Interviewer: The target is a lipocalin-like domain-containing protein from Pseudomonadota: MKNAIFLILTLAASSLSFADHHSLTLEAREAQTEWTITSIDLISTESVITVERDAGEEGRTYVSYHLSYDNNGNGGTYTANARGYVDANTVTSAYAAGVWNRDGILVIMDEIVSHSDGTKTVGRITINPLERTMVMVQYTLD

The starting minibinder is: SDEDIENLSIEELRELLRKLVAAFDAAMGRKSKNYDGSFFSKDLDDEIKKLIKMIIEVVMILAEKAS

Here is the predicted structure of the unmutated complex.
């Protein structure tokens, strides 16, 4: 759907725009991405979840999430560090802060990410330990 | 309250988002200064959690209005 919209734009108008302000973005709402959980390390006061994703020409990204538990163990805060390996000469990084809560077996996380290029993004993440997947929807803040 | 955030215009929501992100950056800066091993204030952590939730809510509403 979104891809079809971009194709249409290449045909048509371009006028404005790359209106990229389509920053507007539903058209610019980033596609949902799926990541693979590579480990879950359970510690009494913290969990460390690592994930990776192969994004083709954008390279491969690894993220480490460090979840702290609130009093009841059903939620808390977290920090995360990411490294993207784009090619032999290009490495990117990002740092995230967020909150998490359980929803049954799922872990739902909301975060703000600061990327090394100065960009900020906002994301919602669903971690499914049973399927070993993490699904992320994110939005760029201008 | 913030009442009808869903009723704000796109421009009003973007301005609110900028203000919320600025407040979040400031709160994170205060937390970083206190990370040197001192105990963190519960009030500051609660502020940061609230800011994250509000930012996400505003972003989701903006995304919905753009669809």
């Amino acid at each position: 759907m979104k891809n079809a919209i971009f194709l249409i734009l290449t045909l048509a108008a371009s006028s404005l725009s790359f209106a990229d302000h389509h920053s507007l973005t539903l058209e610019a709402r980033e596609a949902q991405t799926e990541w693979t959980i590579t480990s879950i390390d359970l510690i009494s006061t913290e969990s460390v979840i690592t994930v990776e994703r192969d994004a083709g020409e954008e390279g491969r990204t690894y993220v480490s999430y460090h979840l702290s538990y609130d009093n009841n163990g059903n939620g808390g805060t977290y920090t995360a560090n990411a490294r993207g390996y784009v090619d032999a000469n290009t490495v990117t990084s990002a740092y995230a802060a967020g909150v998490w809560n359980r929803d049954g077996i799922l872990v739902i996380m909301d975060e703000i990410v600061s990327h090394s290029d100065g960009t900020k993004t906002v994301g919602r993440i669903t971690i499914n330990p049973l399927e070993r997947t993490m699904v992320m929807v994110q939005y760029t803040l201008d | 309250s913030d009442e009808d955030i869903e009723n704000l215009s796109i421009e009003e929501l973007r301005e609110l988002l900028r203000k919320l992100v600025a407040a979040f950056d400031a709160a994170m800066g205060r937390k970083s200064k206190n990370y040197d091993g001192s105990f963190f204030s519960k009030d500051l952590d609660d502020e940061i959690k609230k800011l994250i939730k509000m930012i996400i809510e505003v972003v989701m509403i903006l995304a919905e209005k753009a669809s």

Designer: Every structure and outcome here is predicted, with no binding measurements involved.

Interviewer: What does L17S+I56F+M60L do to the binder?

Designer: It is predicted to impair binding. Beforehand, L17 in helix 1 grazes target L141, while in helix 2, I56 rests on target D110 and V122, and M60 on target Y139. The variant cannot be placed reliably, and no single change can be blamed.

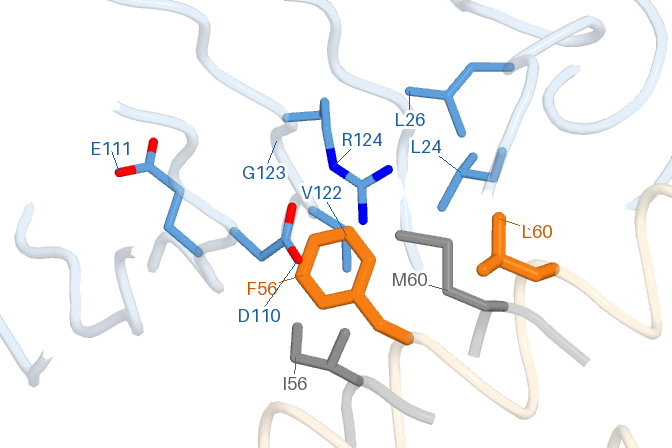
I56F+M60L near target D110, V122 and R124, with old side chains gray, new ones orange and target residues blue. Throughout, dashed lines are the polar contacts of just the one model drawn; the description keeps to bonds found in a majority of the models.

Interviewer: Back on the starting design, what about I52F?

Designer: That comes out behind in the prediction. I52, in helix 2, lies against target strand residues A97 and G98, and with phenylalanine the binding mode becomes uncertain. Such small residues let a helix approach closely, so there may be little room for a ring.

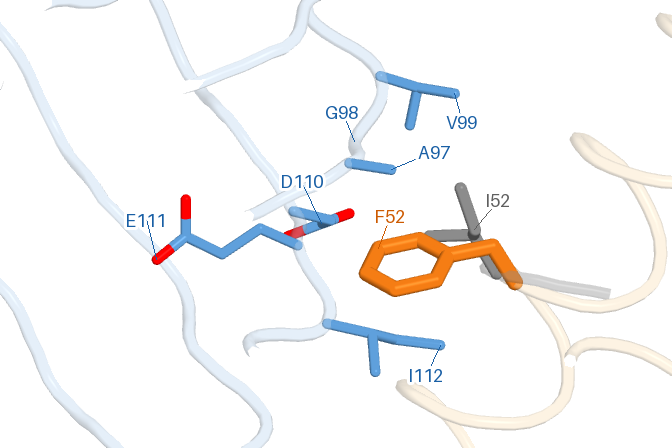
I52F overlaid on the earlier pose, beside target A97, G98 and I112.

Interviewer: And M28L, in helix 1?

Designer: It is expected to reduce affinity. M28 touches target A97, whereas the leucine variant has no dependable placement. Both are hydrophobic, which suggests that shape or reach matters here.

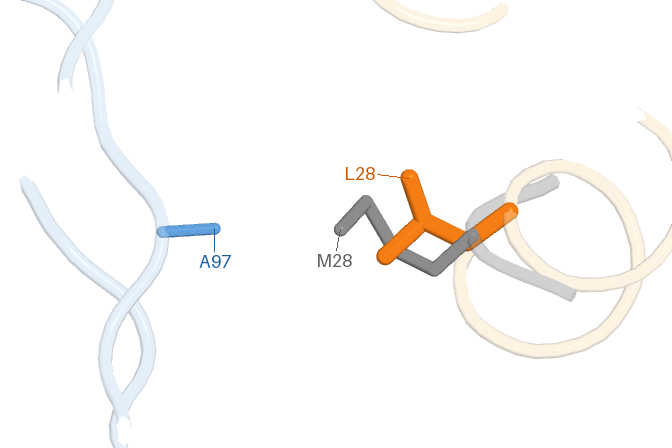
M28L overlaid on the earlier pose, beside target A97.

Interviewer: How does I55T fare?

Designer: It is predicted to be harmless, though no gain, so the starting design remains the running best. The binder shifts, and threonine meets target I112 from helix 2 just as isoleucine does. Its methyl group may be enough to preserve that contact.

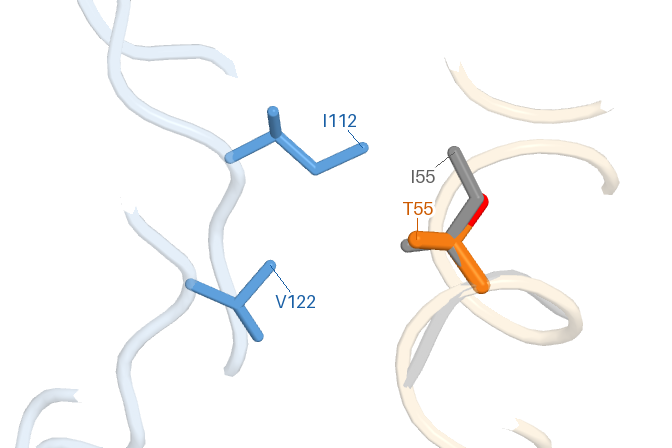
I55T near target I112 and V122, with the old binder overlaid on the new pose.

Interviewer: What happens with F24L+K49R+I55Q?

Designer: The predicted effect is negative. Originally, binder F24 and I55 both contact target I112, while K49 forms a salt bridge with target D70 and leans on target T77 and V99. No trustworthy arrangement emerges afterwards. Poorer hydrophobic cover of I112 is one possible cause, but the changes are not separated.

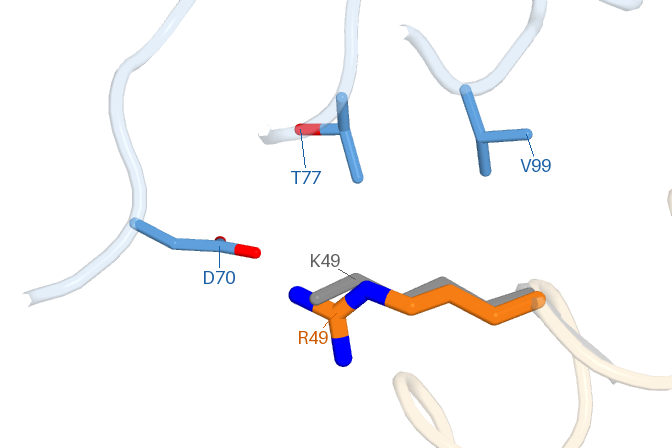
K49R overlaid on the earlier pose, near target D70, T77 and V99.

Interviewer: What about I56E+V59F+A66D, all in helix 2?

Designer: This step is predicted to be harmful. Before it, I56 and V59 share target V122, V59 also meets target Y139, and A66 skims target L26. The new contacts are unresolved. Glutamate might be repelled by target D110, or phenylalanine might crowd the valine's site.

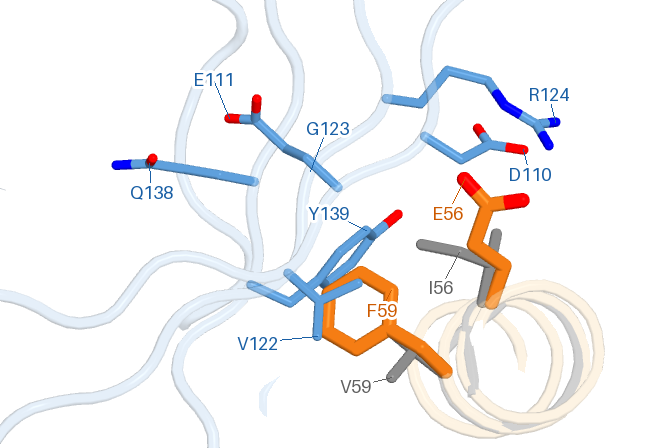
I56E+V59F overlaid on the earlier pose, near target D110, V122 and Y139.

Interviewer: What does I52W give?

Designer: Affinity is expected to fall. Isoleucine's fit against target A97 and G98 gives way to an uncertain placement. As with phenylalanine, I infer that a large aromatic is hard to accommodate so near the strand.

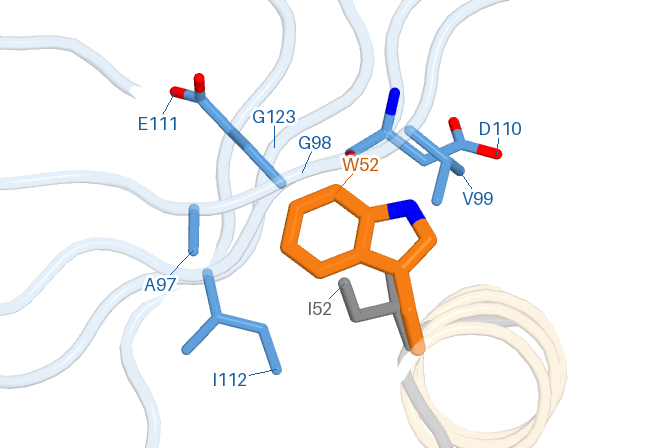
I52W overlaid on the earlier pose, beside target A97, G98 and V99.

Interviewer: And R14Y+M28W+S67G?

Designer: That comes out about level in the prediction and is not kept. The binder shifts, and Y14 in helix 1 reaches target loop residues L24 and T25, where arginine has no lasting contact. W28 retains methionine's contact with target A97 and adds target Y95, while binder position 67 stays free. The added contacts don't explain the unchanged outcome.

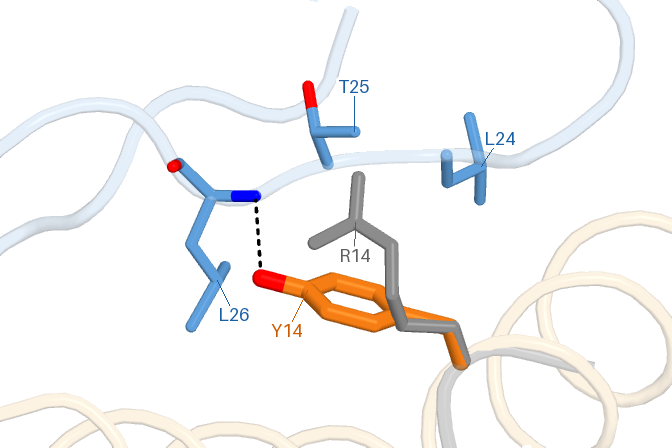
R14Y near target L24, T25 and L26, with the old binder overlaid on the new pose.

Interviewer: How about I52D?

Designer: It is predicted to impair binding, and the complex is no longer well defined. Aspartate would replace the hydrophobic contact on target A97 and G98 with a charge that is costly to bury. Avoiding bulk is apparently not enough here.

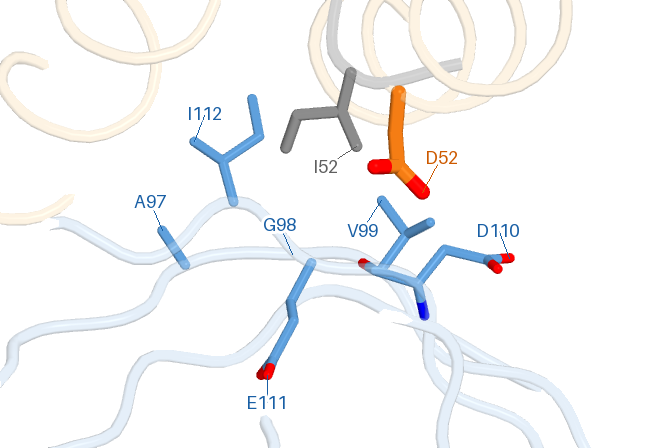
I52D beside target A97, G98 and D110.

Interviewer: What does I56K do?

Designer: It comes out behind in the prediction. I56 sits against target D110 and V122, and although lysine could in principle pair with the aspartate, no convincing placement results. The site seems to prefer a compact nonpolar group despite the nearby acid.

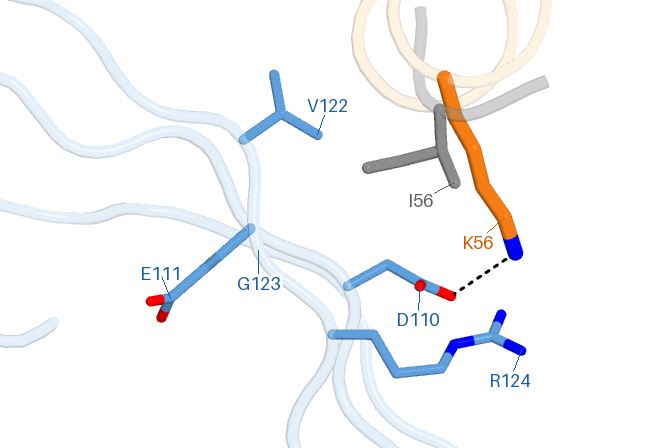
I56K near target D110, V122 and R124.

Interviewer: And R14Q?

Designer: This change is expected to enhance affinity and gives the new running best. Arginine has no stable partner, whereas glutamine settles against target T25 as the binder shifts. A shorter, neutral side chain may lie more easily along this loop, though the repositioning could also contribute.

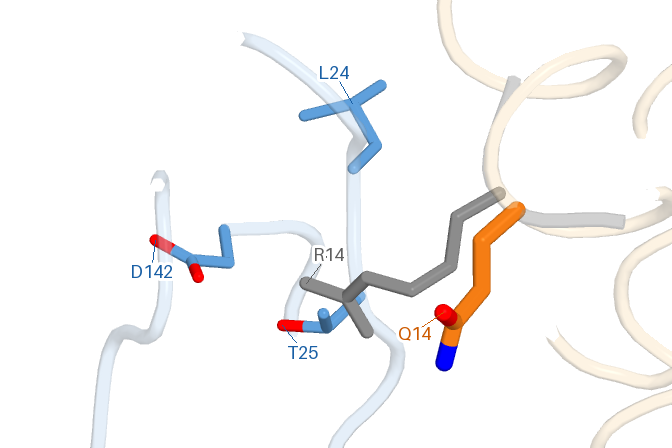
R14Q near target L24, T25 and D142.

Interviewer: With Q14 in place, what comes of E15R+V21R+I52R?

Designer: The predicted effect is strongly negative. In the running best, E15 brushes target S23, V21 contacts target L24 and K120, and I52 covers target A97, G98 and I112. The variant's position is unclear. Long, charged side chains probably suit the two hydrophobic sites poorly, consistent with the other changes at 52, but their shares are unknown.

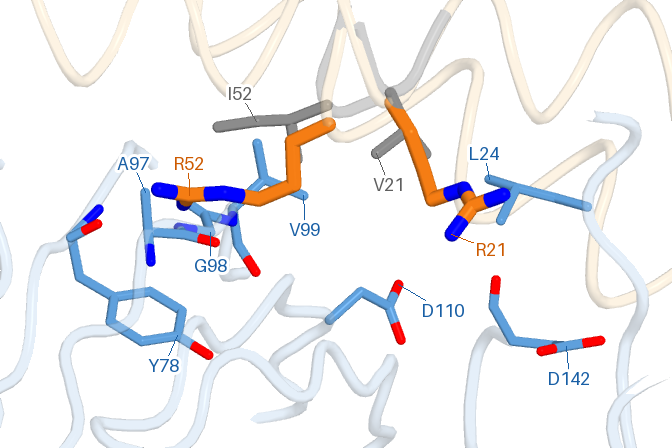
V21R+I52R overlaid on the earlier pose, near target L24, A97 and G98.

Interviewer: What about Q14Y+L17F+L44A?

Designer: That falls far behind in the prediction. Binder Q14, L17 and L44 rest on target T25, L24 and T77 respectively, and replacing them leaves no credible docking. Two rings might crowd the target loop while alanine gives up reach. Tyrosine at 14 also appears in the level R14Y+M28W+S67G step, so it cannot simply take the blame.

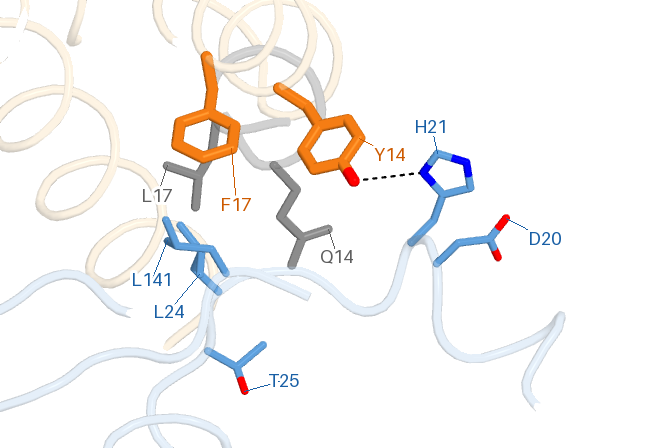
Q14Y+L17F near target L24, T25 and L141.

Interviewer: How does M28F do?

Designer: It is predicted to be harmful. M28 now lies against target Y95, and phenylalanine leaves the binding geometry in doubt. Methionine's flexibility may help it fit. Size alone is a poor explanation, since the larger tryptophan is tolerated alongside other changes.

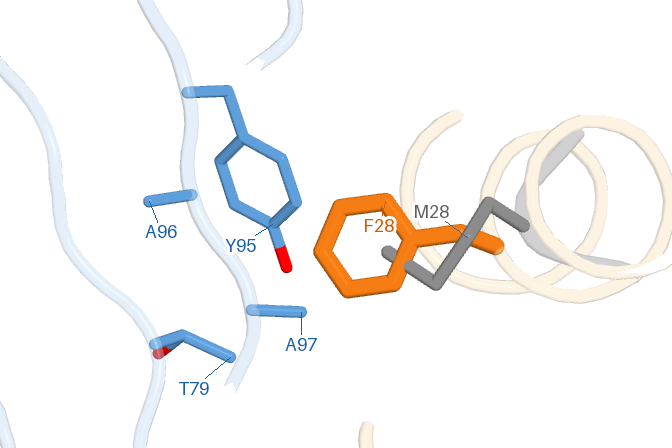
M28F overlaid on the earlier pose, near target Y95 and A97.

Interviewer: And K49A+I56V+M60F?

Designer: This step is predicted to improve binding greatly and becomes the running best. Where M60 contacts target R124, F60 spreads across target R124, V137 and Y139. V56 keeps isoleucine's contacts with target D110 and V122. K49 leans on target T77, while A49 only grazes that residue and target V99.

The binder also shifts, parting M28 from target Y95 and L44 from target T77. A flat ring across those strand side chains is a plausible source of the gain, but the two smaller residues may also let helix 2 settle differently.

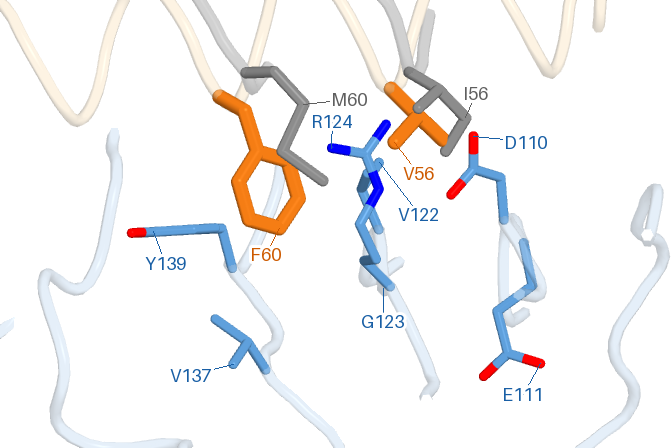
I56V+M60F near target D110, V122, R124, V137 and Y139.

Interviewer: From there, what does K19R+K50R+M54A do?

Designer: The predicted effect is neutral, so the running best stands. None of these helical positions holds a contact with the target before or after, which probably explains why so little changes.

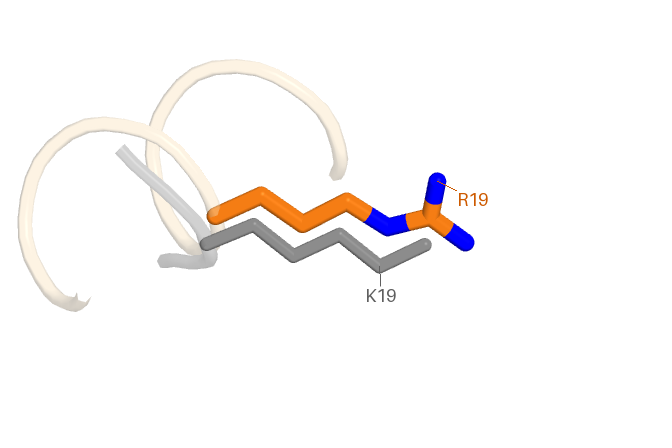
K19R, with no target residue near enough to be drawn.

Interviewer: What about F24M+K53I+F60W?

Designer: It is expected to reduce affinity sharply. Yet binder position 24 still meets target I112, position 53 still meets target V99, and W60 keeps phenylalanine's partners while adding target G123. The contacts don't account for the loss. Touching the same residues need not mean fitting them equally well.

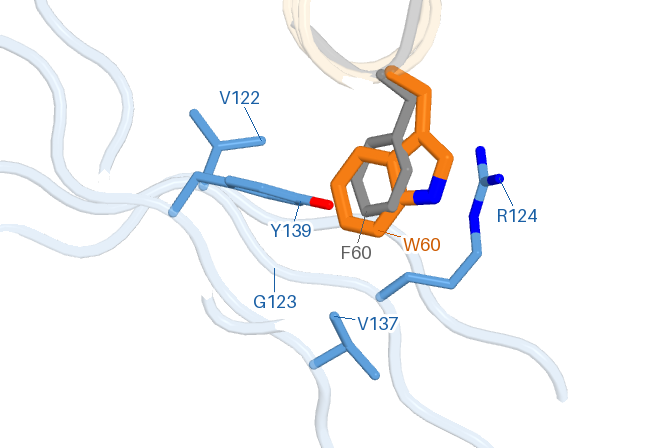
F60W near target G123, R124, V137 and Y139, with the old binder overlaid on the new pose.

Interviewer: How does E15V+A22D+K53R turn out?

Designer: It comes out ahead in the prediction, and all three changes carry forward. Unlike glutamate, V15 lightly touches target H22 and S23. Binder position 22 stays free, and R53 lies on target V99 as lysine does.

Elsewhere, binder Q14 gains packing against target L24 and T25, plus a backbone-to-backbone hydrogen bond with that leucine. Better seating of helix 1 along the loop may be the benefit, though no one change can be credited.

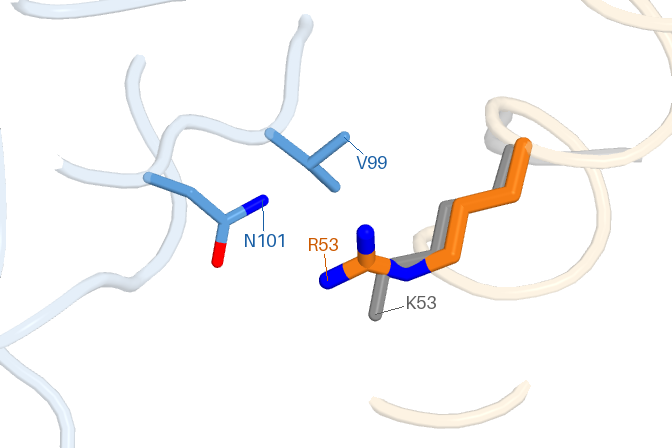
K53R near target V99 and N101.

Interviewer: And L17V+V56K+S67W?

Designer: That is predicted to impair binding severely. V17 keeps leucine's contact with target L24, and W67 reaches target A28 and R29, where serine has no steady partner. K56 still touches target D110, but loses valine's contact with target V122 and brings its positive charge close to target R124. Repulsion and lost packing would fit the result for I56K alone, although the other changes may contribute.

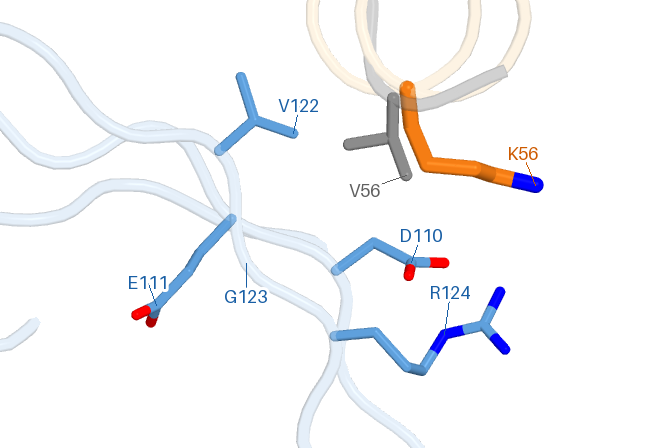
V56K near target D110, V122 and R124.

Interviewer: Which design is best overall?

Designer: The one carrying R14Q+E15V+A22D+K49A+K53R+I56V+M60F, which comes out far ahead of the start in the prediction and has a confidently modelled interface: SDEDIENLSIEELQVLLRKLVDAFDAAMGRKSKNYDGSFFSKDLDDEIAKLIRMIVEVVFILAEKAS

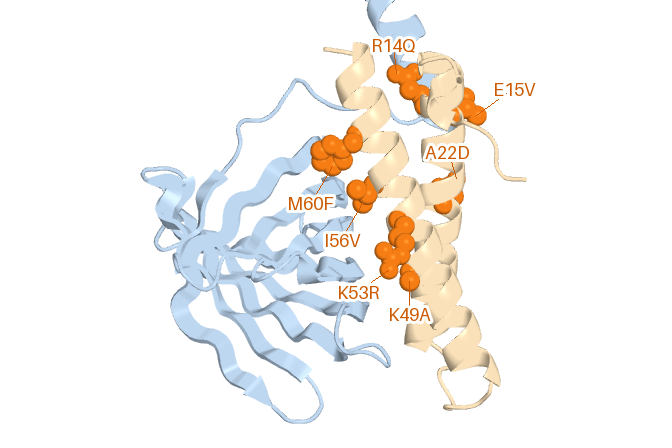
The final complex, with the target pale blue, the binder pale orange and side chains that differ from the start as orange spheres.

Interviewer: What does this target want from a binder?

Designer: The predictions favor a closely fitted, mostly hydrophobic face on helix 2 against the target's strands. That means isoleucine at 52 over target A97, G98 and I112, a compact nonpolar residue such as valine at 56 over target D110 and V122, and phenylalanine at 60 across target R124, V137 and Y139. The support for V56 and F60 comes jointly with A49. Around them, binder R53 meets target V99, and V59, L62 and A63 between them cover target L26 and Y139. Binder position 55, on target I112, accepts isoleucine or threonine.

On helix 1, they favor glutamine at 14, with binder L17, R18 and V21 joining it around the target's loop residue L24. Binder F24 covers target A97 and I112, M28 is back against target Y95, and D25 forms a salt bridge with target K120.

They disfavor aromatics or charge at binder position 52, charge at 56, and leucine or phenylalanine at 28. Tryptophan at 60 is suspect only as part of a combination. Throughout, extra contacts alone are no guarantee of better predicted binding.